# Fitting a helical minibinder to a DUF1492 protein

The surface this binder covers is mostly helical and rich in positive charge. It belongs to a DUF1492 domain-containing protein from Bacilli, and alongside its lysines and arginines it offers histidines, leucines, a tryptophan and an aspartate.

The target sequence, which may be one domain of the full protein, is: MEAKEYLKQTDGLQHHIDLLKIEVEQLQLQSQSVQGVEYGERISSPNRNTEAPFVRCLLRKQAVEEQIKREEEYLSSLKLDISDAIDKLDSVDERILLRARYINSSSWDEIANQLNYSLRSTHRIHAQALQHFVIPK

The starting design is a 74-residue minibinder: SSPMSDFLELREDMEEFRRDHPAAKPAVDAVLEKYGPLAFRAAQGGGSPEAEEAMKQITYRMMDEFEDIVAAYN

Computed backbone of the complex, before any changes:
């Protein structure tokens, strides 16, 4: 696995976590809709078919919430490993750049402004940082 | 620097790289052909905030793909 692929995992994992959080919100809304229907129908129906959809929705929501927790814990651990690996770089500029990009999720424009470099120089420093970066075990 | 000037500087670096690394020319040309028309269209937006943001994002994506090419030849 190359350094750039490894470092990009933070963005990919954060994006996936964000999507899972949206799914939890949708399942919450869905459970509220199903719960309303089940309440209104209990008075007149001997059939309890609608209780199964409500329970399945809540169980799915709980499973997604547990997955979010596991992925957030993994992301935190990954960022600690990346932070330690960044600290081994000799160049101050390379350490600042990689931390801003992959720990703090800064845009390239923000990084260039923070370093007081052009985008061209920022890009070249990034390429040099990737060459020097050693993937932690 | 402006988003347009950043794009042009990156393109210049890519053109220099393909001259120095003839084996990389097909890969570099593919990236230039992918993003060049998008950049031209963004430039026609007259410098609006939307056009400038589009140019920035095009430049960032082109930069990312160029980095992969450079890594493959080093």
């Amino acid at each position: 696995m190359e350094a750039k692929e490894y470092l990009k995992q933070t963005d990919g994992l954060q994006h996936h976590i964000d999507l899972l959080k949206i799914e939890v919100e949708q399942l919450q809304l869905q459970s509220q809709s199903v719960q309303g229907v089940e309440y209104g129908e209990r008075i007149s129906s001997p059939n309890r078919n609608t209780e199964a959809p409500f329970v399945r929705c809540l169980l799915r929501k709980q499973a997604v919430e547990e997955q979010i927790k596991r992925e957030e814990e993994y992301l935190s651990s990954l960022k600690l490993d990346i932070s330690d690996a960044i600290d081994k770089l000799d160049s101050v500029d390379e350490r600042i750049l990689l931390r801003a990009r992959y720990i703090n999720s800064s845009s390239w424009d923000e990084i260039a402004n923070q370093l007081n470099y052009s985008l061209r120089s920022t890009h070249r420093i990034h390429a040099q940082a990737l060459q020097h970066f050693v993937i932690p075990k | 620097s402006s988003p347009m000037s950043d794009f042009l500087e990156l393109r210049e670096d890519m053109e220099e790289f393909r001259r120095d690394h003839p084996a990389a020319k097909p890969a570099v040309d593919a990236v230039l052909e992918k993003y060049g028309p998008l950049a031209f269209r963004a430039a026609q937006g007259g410098g609006s905030p939307e056009a400038e943001e589009a140019m920035k994002q095009i430049t960032y994506r082109m930069m990312d793909e160029f980095e992969d090419i450079v890594a493959a030849y080093n």

The binder's first helix meets the target around Leu119, Arg120 and Arg124. Its third helix runs from the target's Trp108 and Asp109 toward His123, His126, Lys4 and Lys8. Each mutant below is made from the incumbent, meaning the best design so far, and is compared with it. All structures and binding effects here come from computation, not from measurement.

## The Arg120 region and the target's lysines

The binder's Glu12, in the first helix, forms a salt bridge with target Arg120. What happens to binding with E12Y? It is predicted to get much weaker. The mutant has no reliable modelled position on the target, so its contacts cannot be read. A reasonable inference is that a neutral aromatic ring cannot replace the attraction between a carboxylate and an arginine.

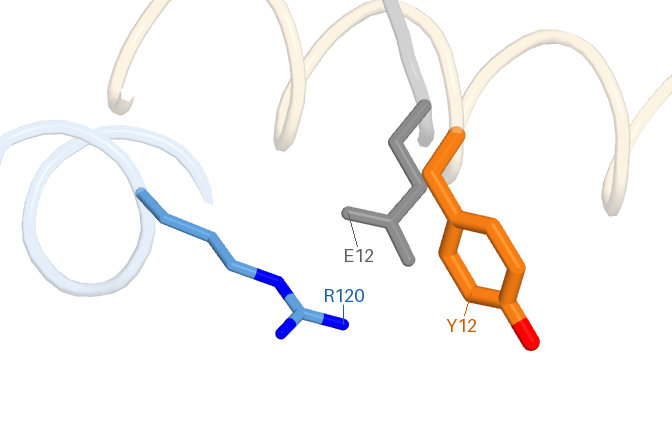
E12Y beside target Arg120, with the old side chain in gray, the new one in orange and the target's residues in blue. Here and below, any dashes link polar atoms that lie close in one sampled model; only those that persist from model to model count as bonds in the text.

One turn earlier, binder Glu9 rests against target Arg120 and shares a hydrogen bond with it that involves the backbone. Does E9Q hurt binding? Yes, predicted binding suffers badly, and no trustworthy bound arrangement emerges. Glutamine has almost the shape of glutamate but no charge, which suggests that negative charge is useful here even without a direct salt bridge.

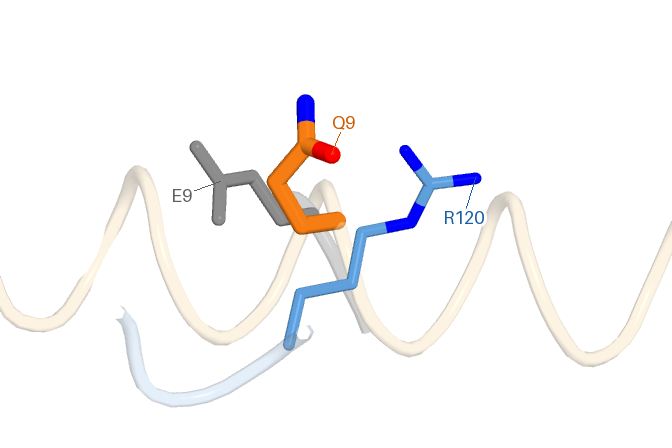
E9Q on the binder, shown with target Arg120.

In the third helix, binder Asp64 forms salt bridges with target Lys4 and Lys8, as well as a backbone hydrogen bond with Lys4. How does binding shift, if at all, with D64E? It shifts sharply downward in the prediction, and the binder's placement becomes uncertain. The charge is the same, so reach may be the issue: an extra methylene could carry the carboxylate past the spot where it suits both lysines.

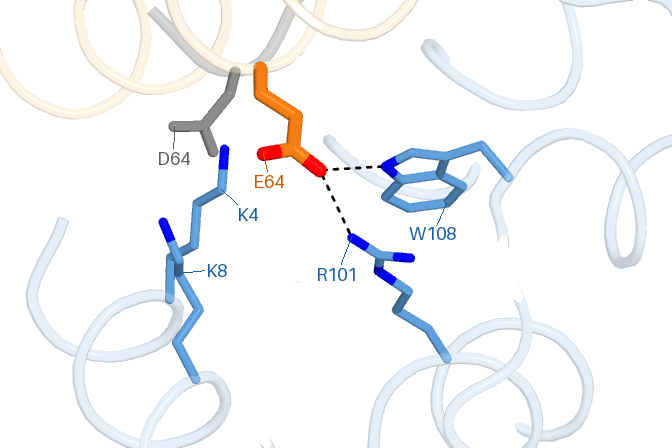
D64E among target Lys4, Lys8, Arg101 and Trp108.

Back in the first helix, binder Leu10 only grazes target His123. Is the L10I mutant stronger or weaker? Stronger, by a large predicted margin, and it becomes the incumbent.

Ile10 sits against both Arg120 and His123 of the target, and binder Asp13 now also lies close against Arg120. Isoleucine has the same atoms as leucine but branches nearer the backbone. Moving that bulk probably fills the space beside the arginine better and helps seat it among the binder's acids.

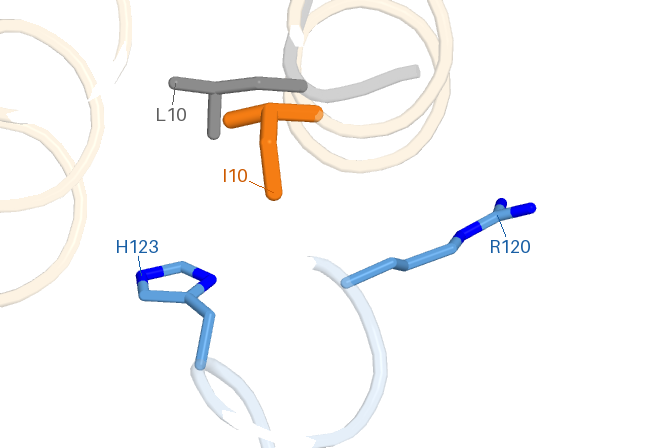
L10I with target Arg120 and His123.

## Charged pairs along both helices

Binder Lys56, in the third helix, lies against target Asp109 and forms a salt bridge with it. What is the call on K56R: keep, cut or indifferent? Indifferent, since predicted binding is about flat, and the incumbent retains lysine. Arg56 preserves the salt bridge, though not the close packing. Either positive side chain appears able to serve this aspartate.

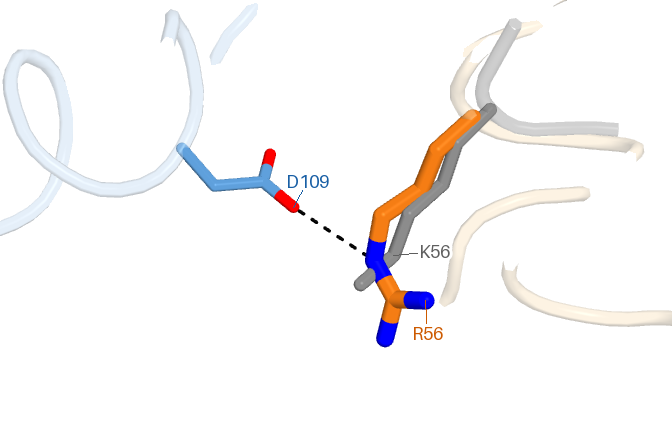
K56R opposite target Asp109.

In the first helix, binder Asp13 leans on target Arg120 and forms salt bridges with both Arg120 and Arg124. Would you expect D13N to destabilise the complex? Yes, the complex is predicted to be much less stable, with no dependable docked structure. Asparagine keeps the size and can still make hydrogen bonds, so the missing charge next to the arginines is the likely cause.

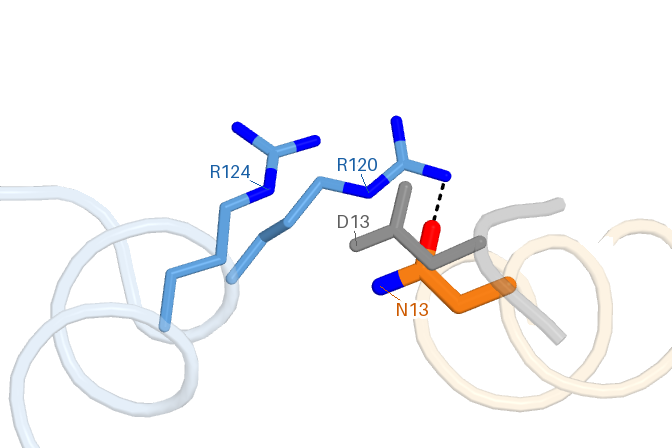
D13N with target Arg120 and Arg124.

Binder Asp64 still pairs with target Lys4 and Lys8 in the incumbent. What happens if we go with D64Y? Computed binding gets far weaker, and the model cannot place the binder with any certainty. Tyrosine removes the charge and adds a large ring. Taken with the glutamate result, this suggests that the site needs a short side chain, probably an acidic one.

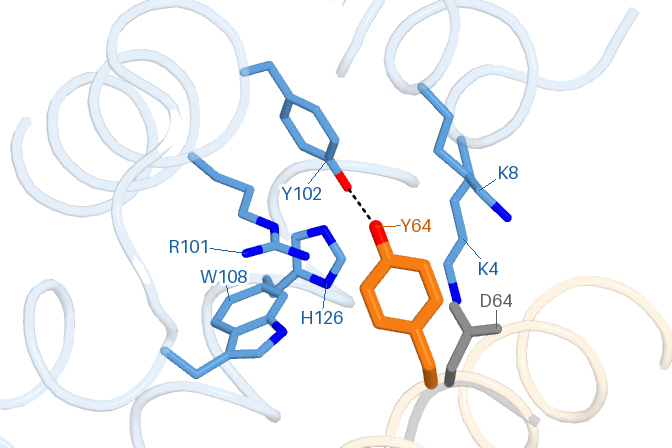
D64Y among target Lys4, Lys8, Arg101, Tyr102, Trp108 and His126.

A turn further along the third helix, binder Glu67 forms a salt bridge with target Lys4, lies against His123 and His126, and hydrogen-bonds to His126. Does E67P hurt binding? Yes, the predicted loss is large.

Pro67 touches target His126 and Leu130, but the polar links at this position are gone, and binder Asp64 loses its salt bridges to Lys4 and Lys8 too. New contacts from binder Asp13 to target His123, and from binder Tyr60 to target Asp109, do not make up the difference. Proline has neither a charge nor a backbone NH, so it may distort the helix as well as releasing the lysine.

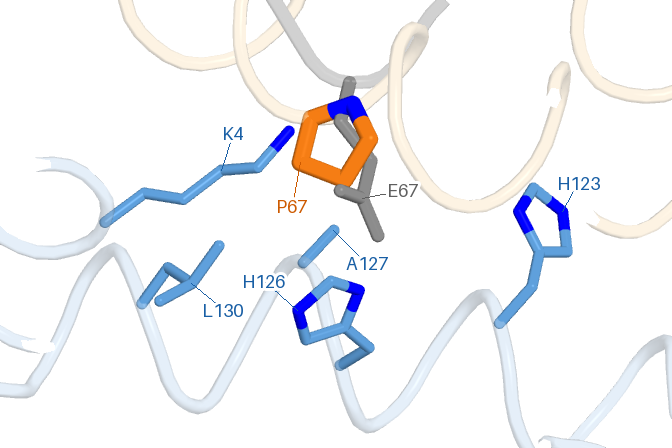
E67P with target Lys4, His123, His126, Ala127 and Leu130.

In the incumbent's first helix, Glu9 lies alongside target Arg120. Which way does binding shift, if any, with E9R? It shifts far downward in the calculation. Arg9 still touches Arg120, so the contacts alone do not explain the drop. Repulsion between the arginines is plausible, and both this change and E9Q take a negative charge away from a positive patch.

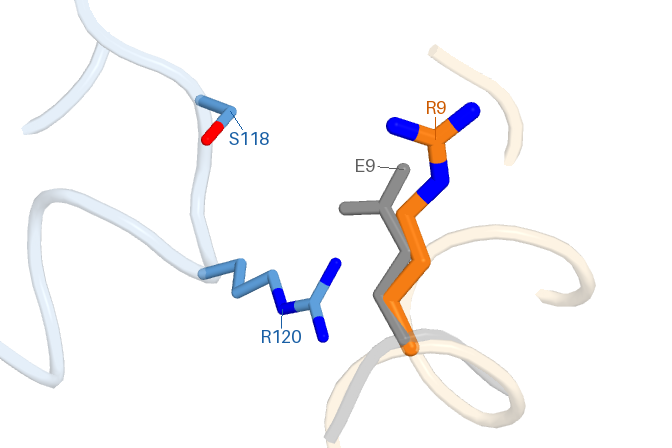
E9R near target Ser118 and Arg120.

Binder Glu67, with its links to target Lys4, His123 and His126, can also be exchanged for a shorter, neutral amide. Which word fits E67N, stronger or weaker? Weaker, and greatly so in the prediction. No convincing bound structure is available to inspect. On this mutant alone, either the lost charge or the shorter reach could be responsible.

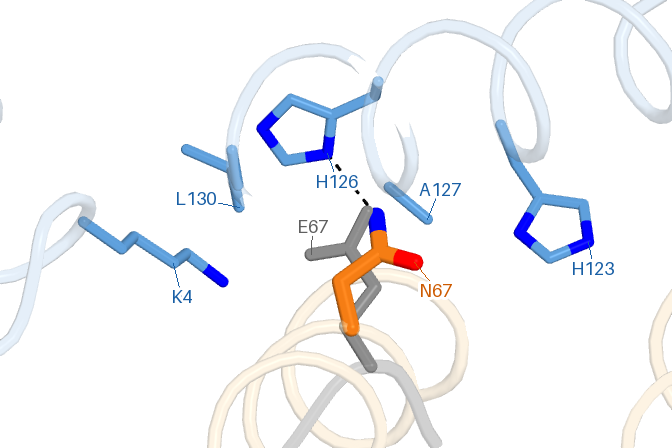
E67N shown against target Lys4, His123, His126, Ala127 and Leu130.

E67D also shortens the binder side chain that reaches target Lys4 and the histidines, but it leaves an acid there. Keep, cut or indifferent? Indifferent: computed binding is about level, and Glu67 stays in the incumbent.

Asp67 sits against target Lys4, keeps the salt bridge, and hydrogen-bonds to His123 and His126. Because aspartate and asparagine are so close in size, their different outcomes point to charge as the main requirement. Position 67 accepts either length of acid, whereas position 64 does not.

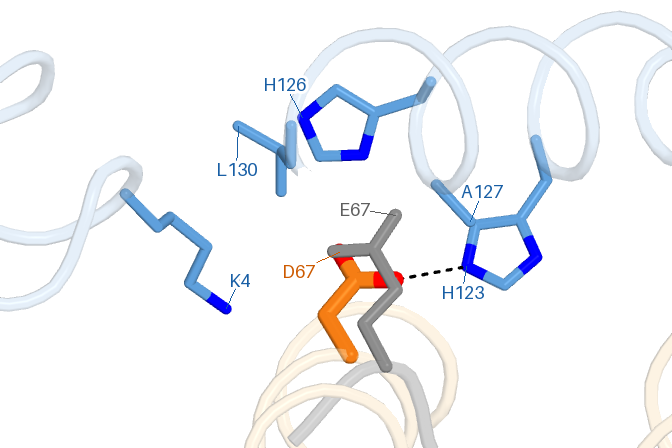
E67D alongside target Lys4, His123, His126, Ala127 and Leu130.

## The first helix's edge and the second helix

Binder Glu12 still forms its salt bridge with target Arg120 now that Ile10 is present. Would you expect E12Y to destabilise this complex? Yes, it is predicted to be less stable, though the loss is more moderate than in the starting design. Tyr12 makes only glancing contact with Arg120, and the salt bridge is gone. The packing from Ile10 may cushion the loss, but glutamate is favored in both backgrounds.

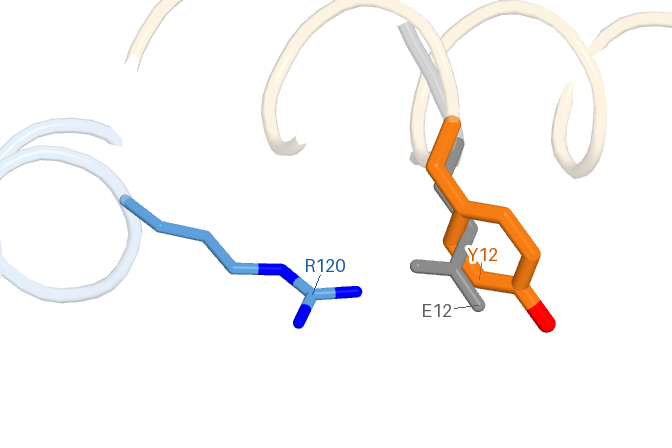
E12Y in the Ile10 background, with target Arg120.

Near the start of the first helix, binder Asp6 rests on target Leu119. What does D6F do to binding? Predicted binding gets much weaker. Phe6 still touches Leu119, but binder Tyr60 and Met63 lose their contact with that leucine, and Ile10 comes away from target Arg120. The ring seems to disturb the fit of both helices, so a hydrophobic neighbour does not always call for a hydrophobic replacement.

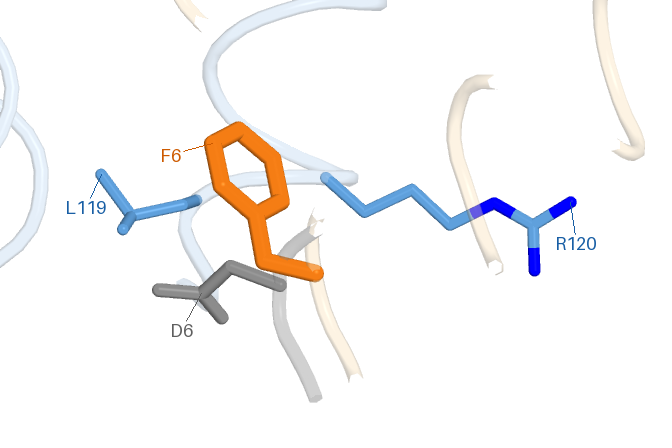
D6F beside target Leu119 and Arg120.

Binder Ala30 sits in the second helix and has no lasting contact with the target. Does A30E hurt binding? No, predicted binding is essentially unchanged, and the change is not carried forward. Glu30 does not engage the target either. Extra negative charge apparently does little when it is this far from a partner.

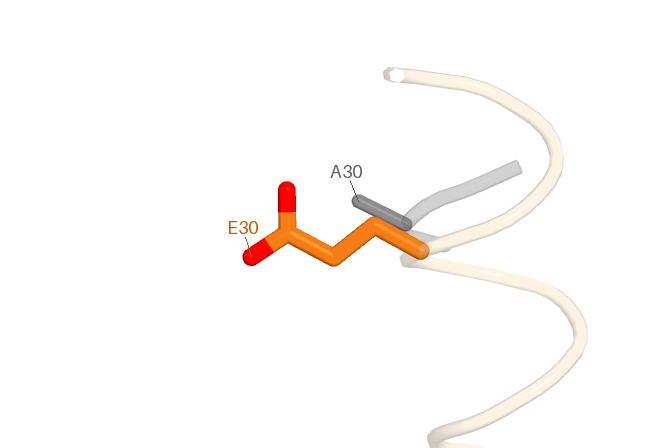
A30E on the binder, with no target residue close enough to be drawn.

## Around the target's Leu130 and Leu119

Binder Ala71, near the end of the third helix, makes no consistent contact with the target. How does binding shift, if at all, with A71L? It shifts upward in the prediction, and this mutant becomes the incumbent, carrying L10I with it.

Leu71 reaches target Leu130 and Gln131. Nearby, binder Glu67 trades its packing against target His123 for contact with Ala127. The longer nonpolar side chain probably extends the interface over surface that alanine cannot reach, while remaining comfortable in a helix.

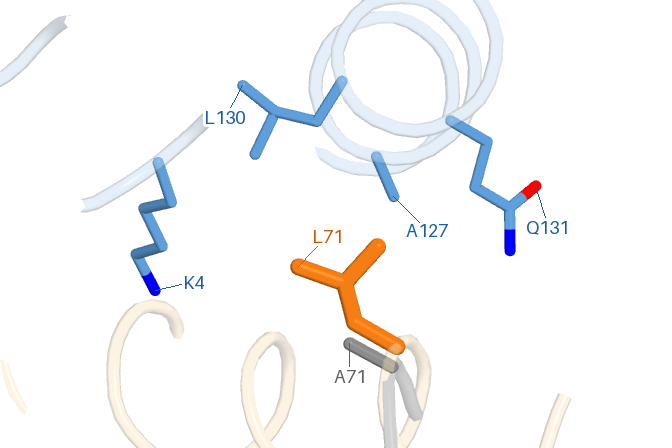
A71L with target Lys4, Ala127, Leu130 and Gln131.

The binder's Leu71 now lies against target Leu130 and Gln131. Should we expect L71P to destabilise the complex? Yes, the modelled complex is less stable, so leucine stays. Pro71 has no persistent hold on the target. Binder Glu67 moves from target Ala127 back to His123, and binder Met63 loses a backbone hydrogen bond with His123. Like alanine, proline probably falls short of the surface, and it may also unsettle the end of the helix.

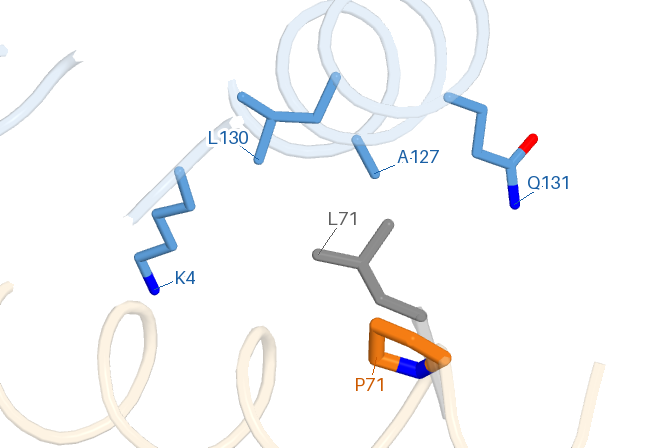
L71P near target Lys4, Ala127, Leu130 and Gln131.

In the first helix, binder Asp6 touches target Leu119 and also sits near the like charge of target Asp109. What is the call on D6L: keep, cut or indifferent? Cut, because predicted binding worsens greatly.

Leu6 contacts target Leu119 and Arg120, but binder Ile10 loses its contacts with Arg120 and His123, and binder Glu12 loses its salt bridge to Arg120. As with phenylalanine, a larger nonpolar group appears to displace useful contacts nearby, outweighing any relief from charge repulsion.

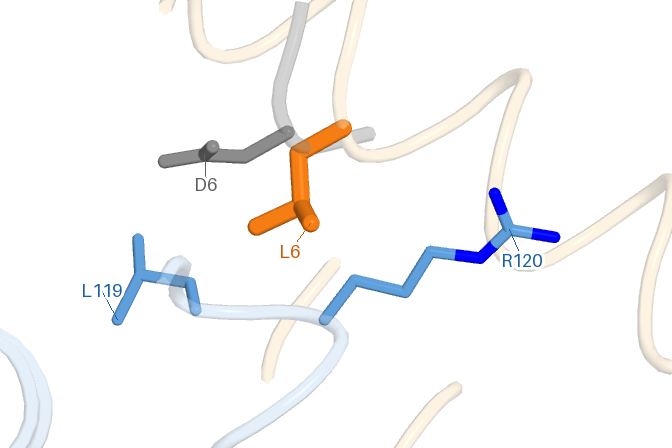
D6L with target Leu119 and Arg120.

## The whole interface

The best design overall carries L10I and A71L. It is predicted to bind far better than the starting design, and its interface is modelled with confidence.

Its sequence is: SSPMSDFLEIREDMEEFRRDHPAAKPAVDAVLEKYGPLAFRAAQGGGSPEAEEAMKQITYRMMDEFEDIVLAYN

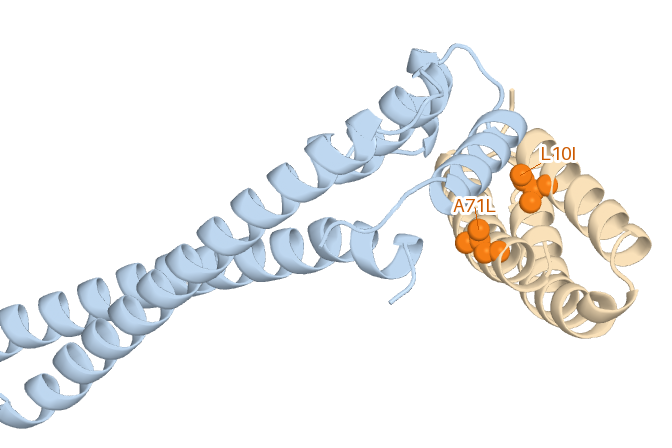
The final complex, with the target in pale blue, the binder in pale orange and the changed side chains, Ile10 and Leu71, as orange spheres.

The predictions favor a binder that places acids precisely against this target's positive charges. On the first helix, that means Glu9, Glu12 and Asp13 around target Arg120, with Asp13 also reaching Arg124. On the third, it means a short aspartate at position 64 for target Lys4 and Lys8, and either acid at position 67 for Lys4 and the histidines. Binder position 56 can offer lysine or arginine to target Asp109.

For nonpolar contact, the predictions favor isoleucine at binder position 10, against target Arg120 and His123, and leucine at position 71, against Leu130 and Gln131. Binder Tyr60, Met63 and Phe66 together cover target Trp108, Leu119 and His123, and binder Asp68 pairs with Lys4, although no mutant tests these positions.

The changes to avoid, as far as the predictions go, are removing the negative charge at binder positions 9, 12, 13 or 67, lengthening the side chain at 64, putting a bulky hydrophobic residue in place of Asp6, and introducing proline at 67 or 71.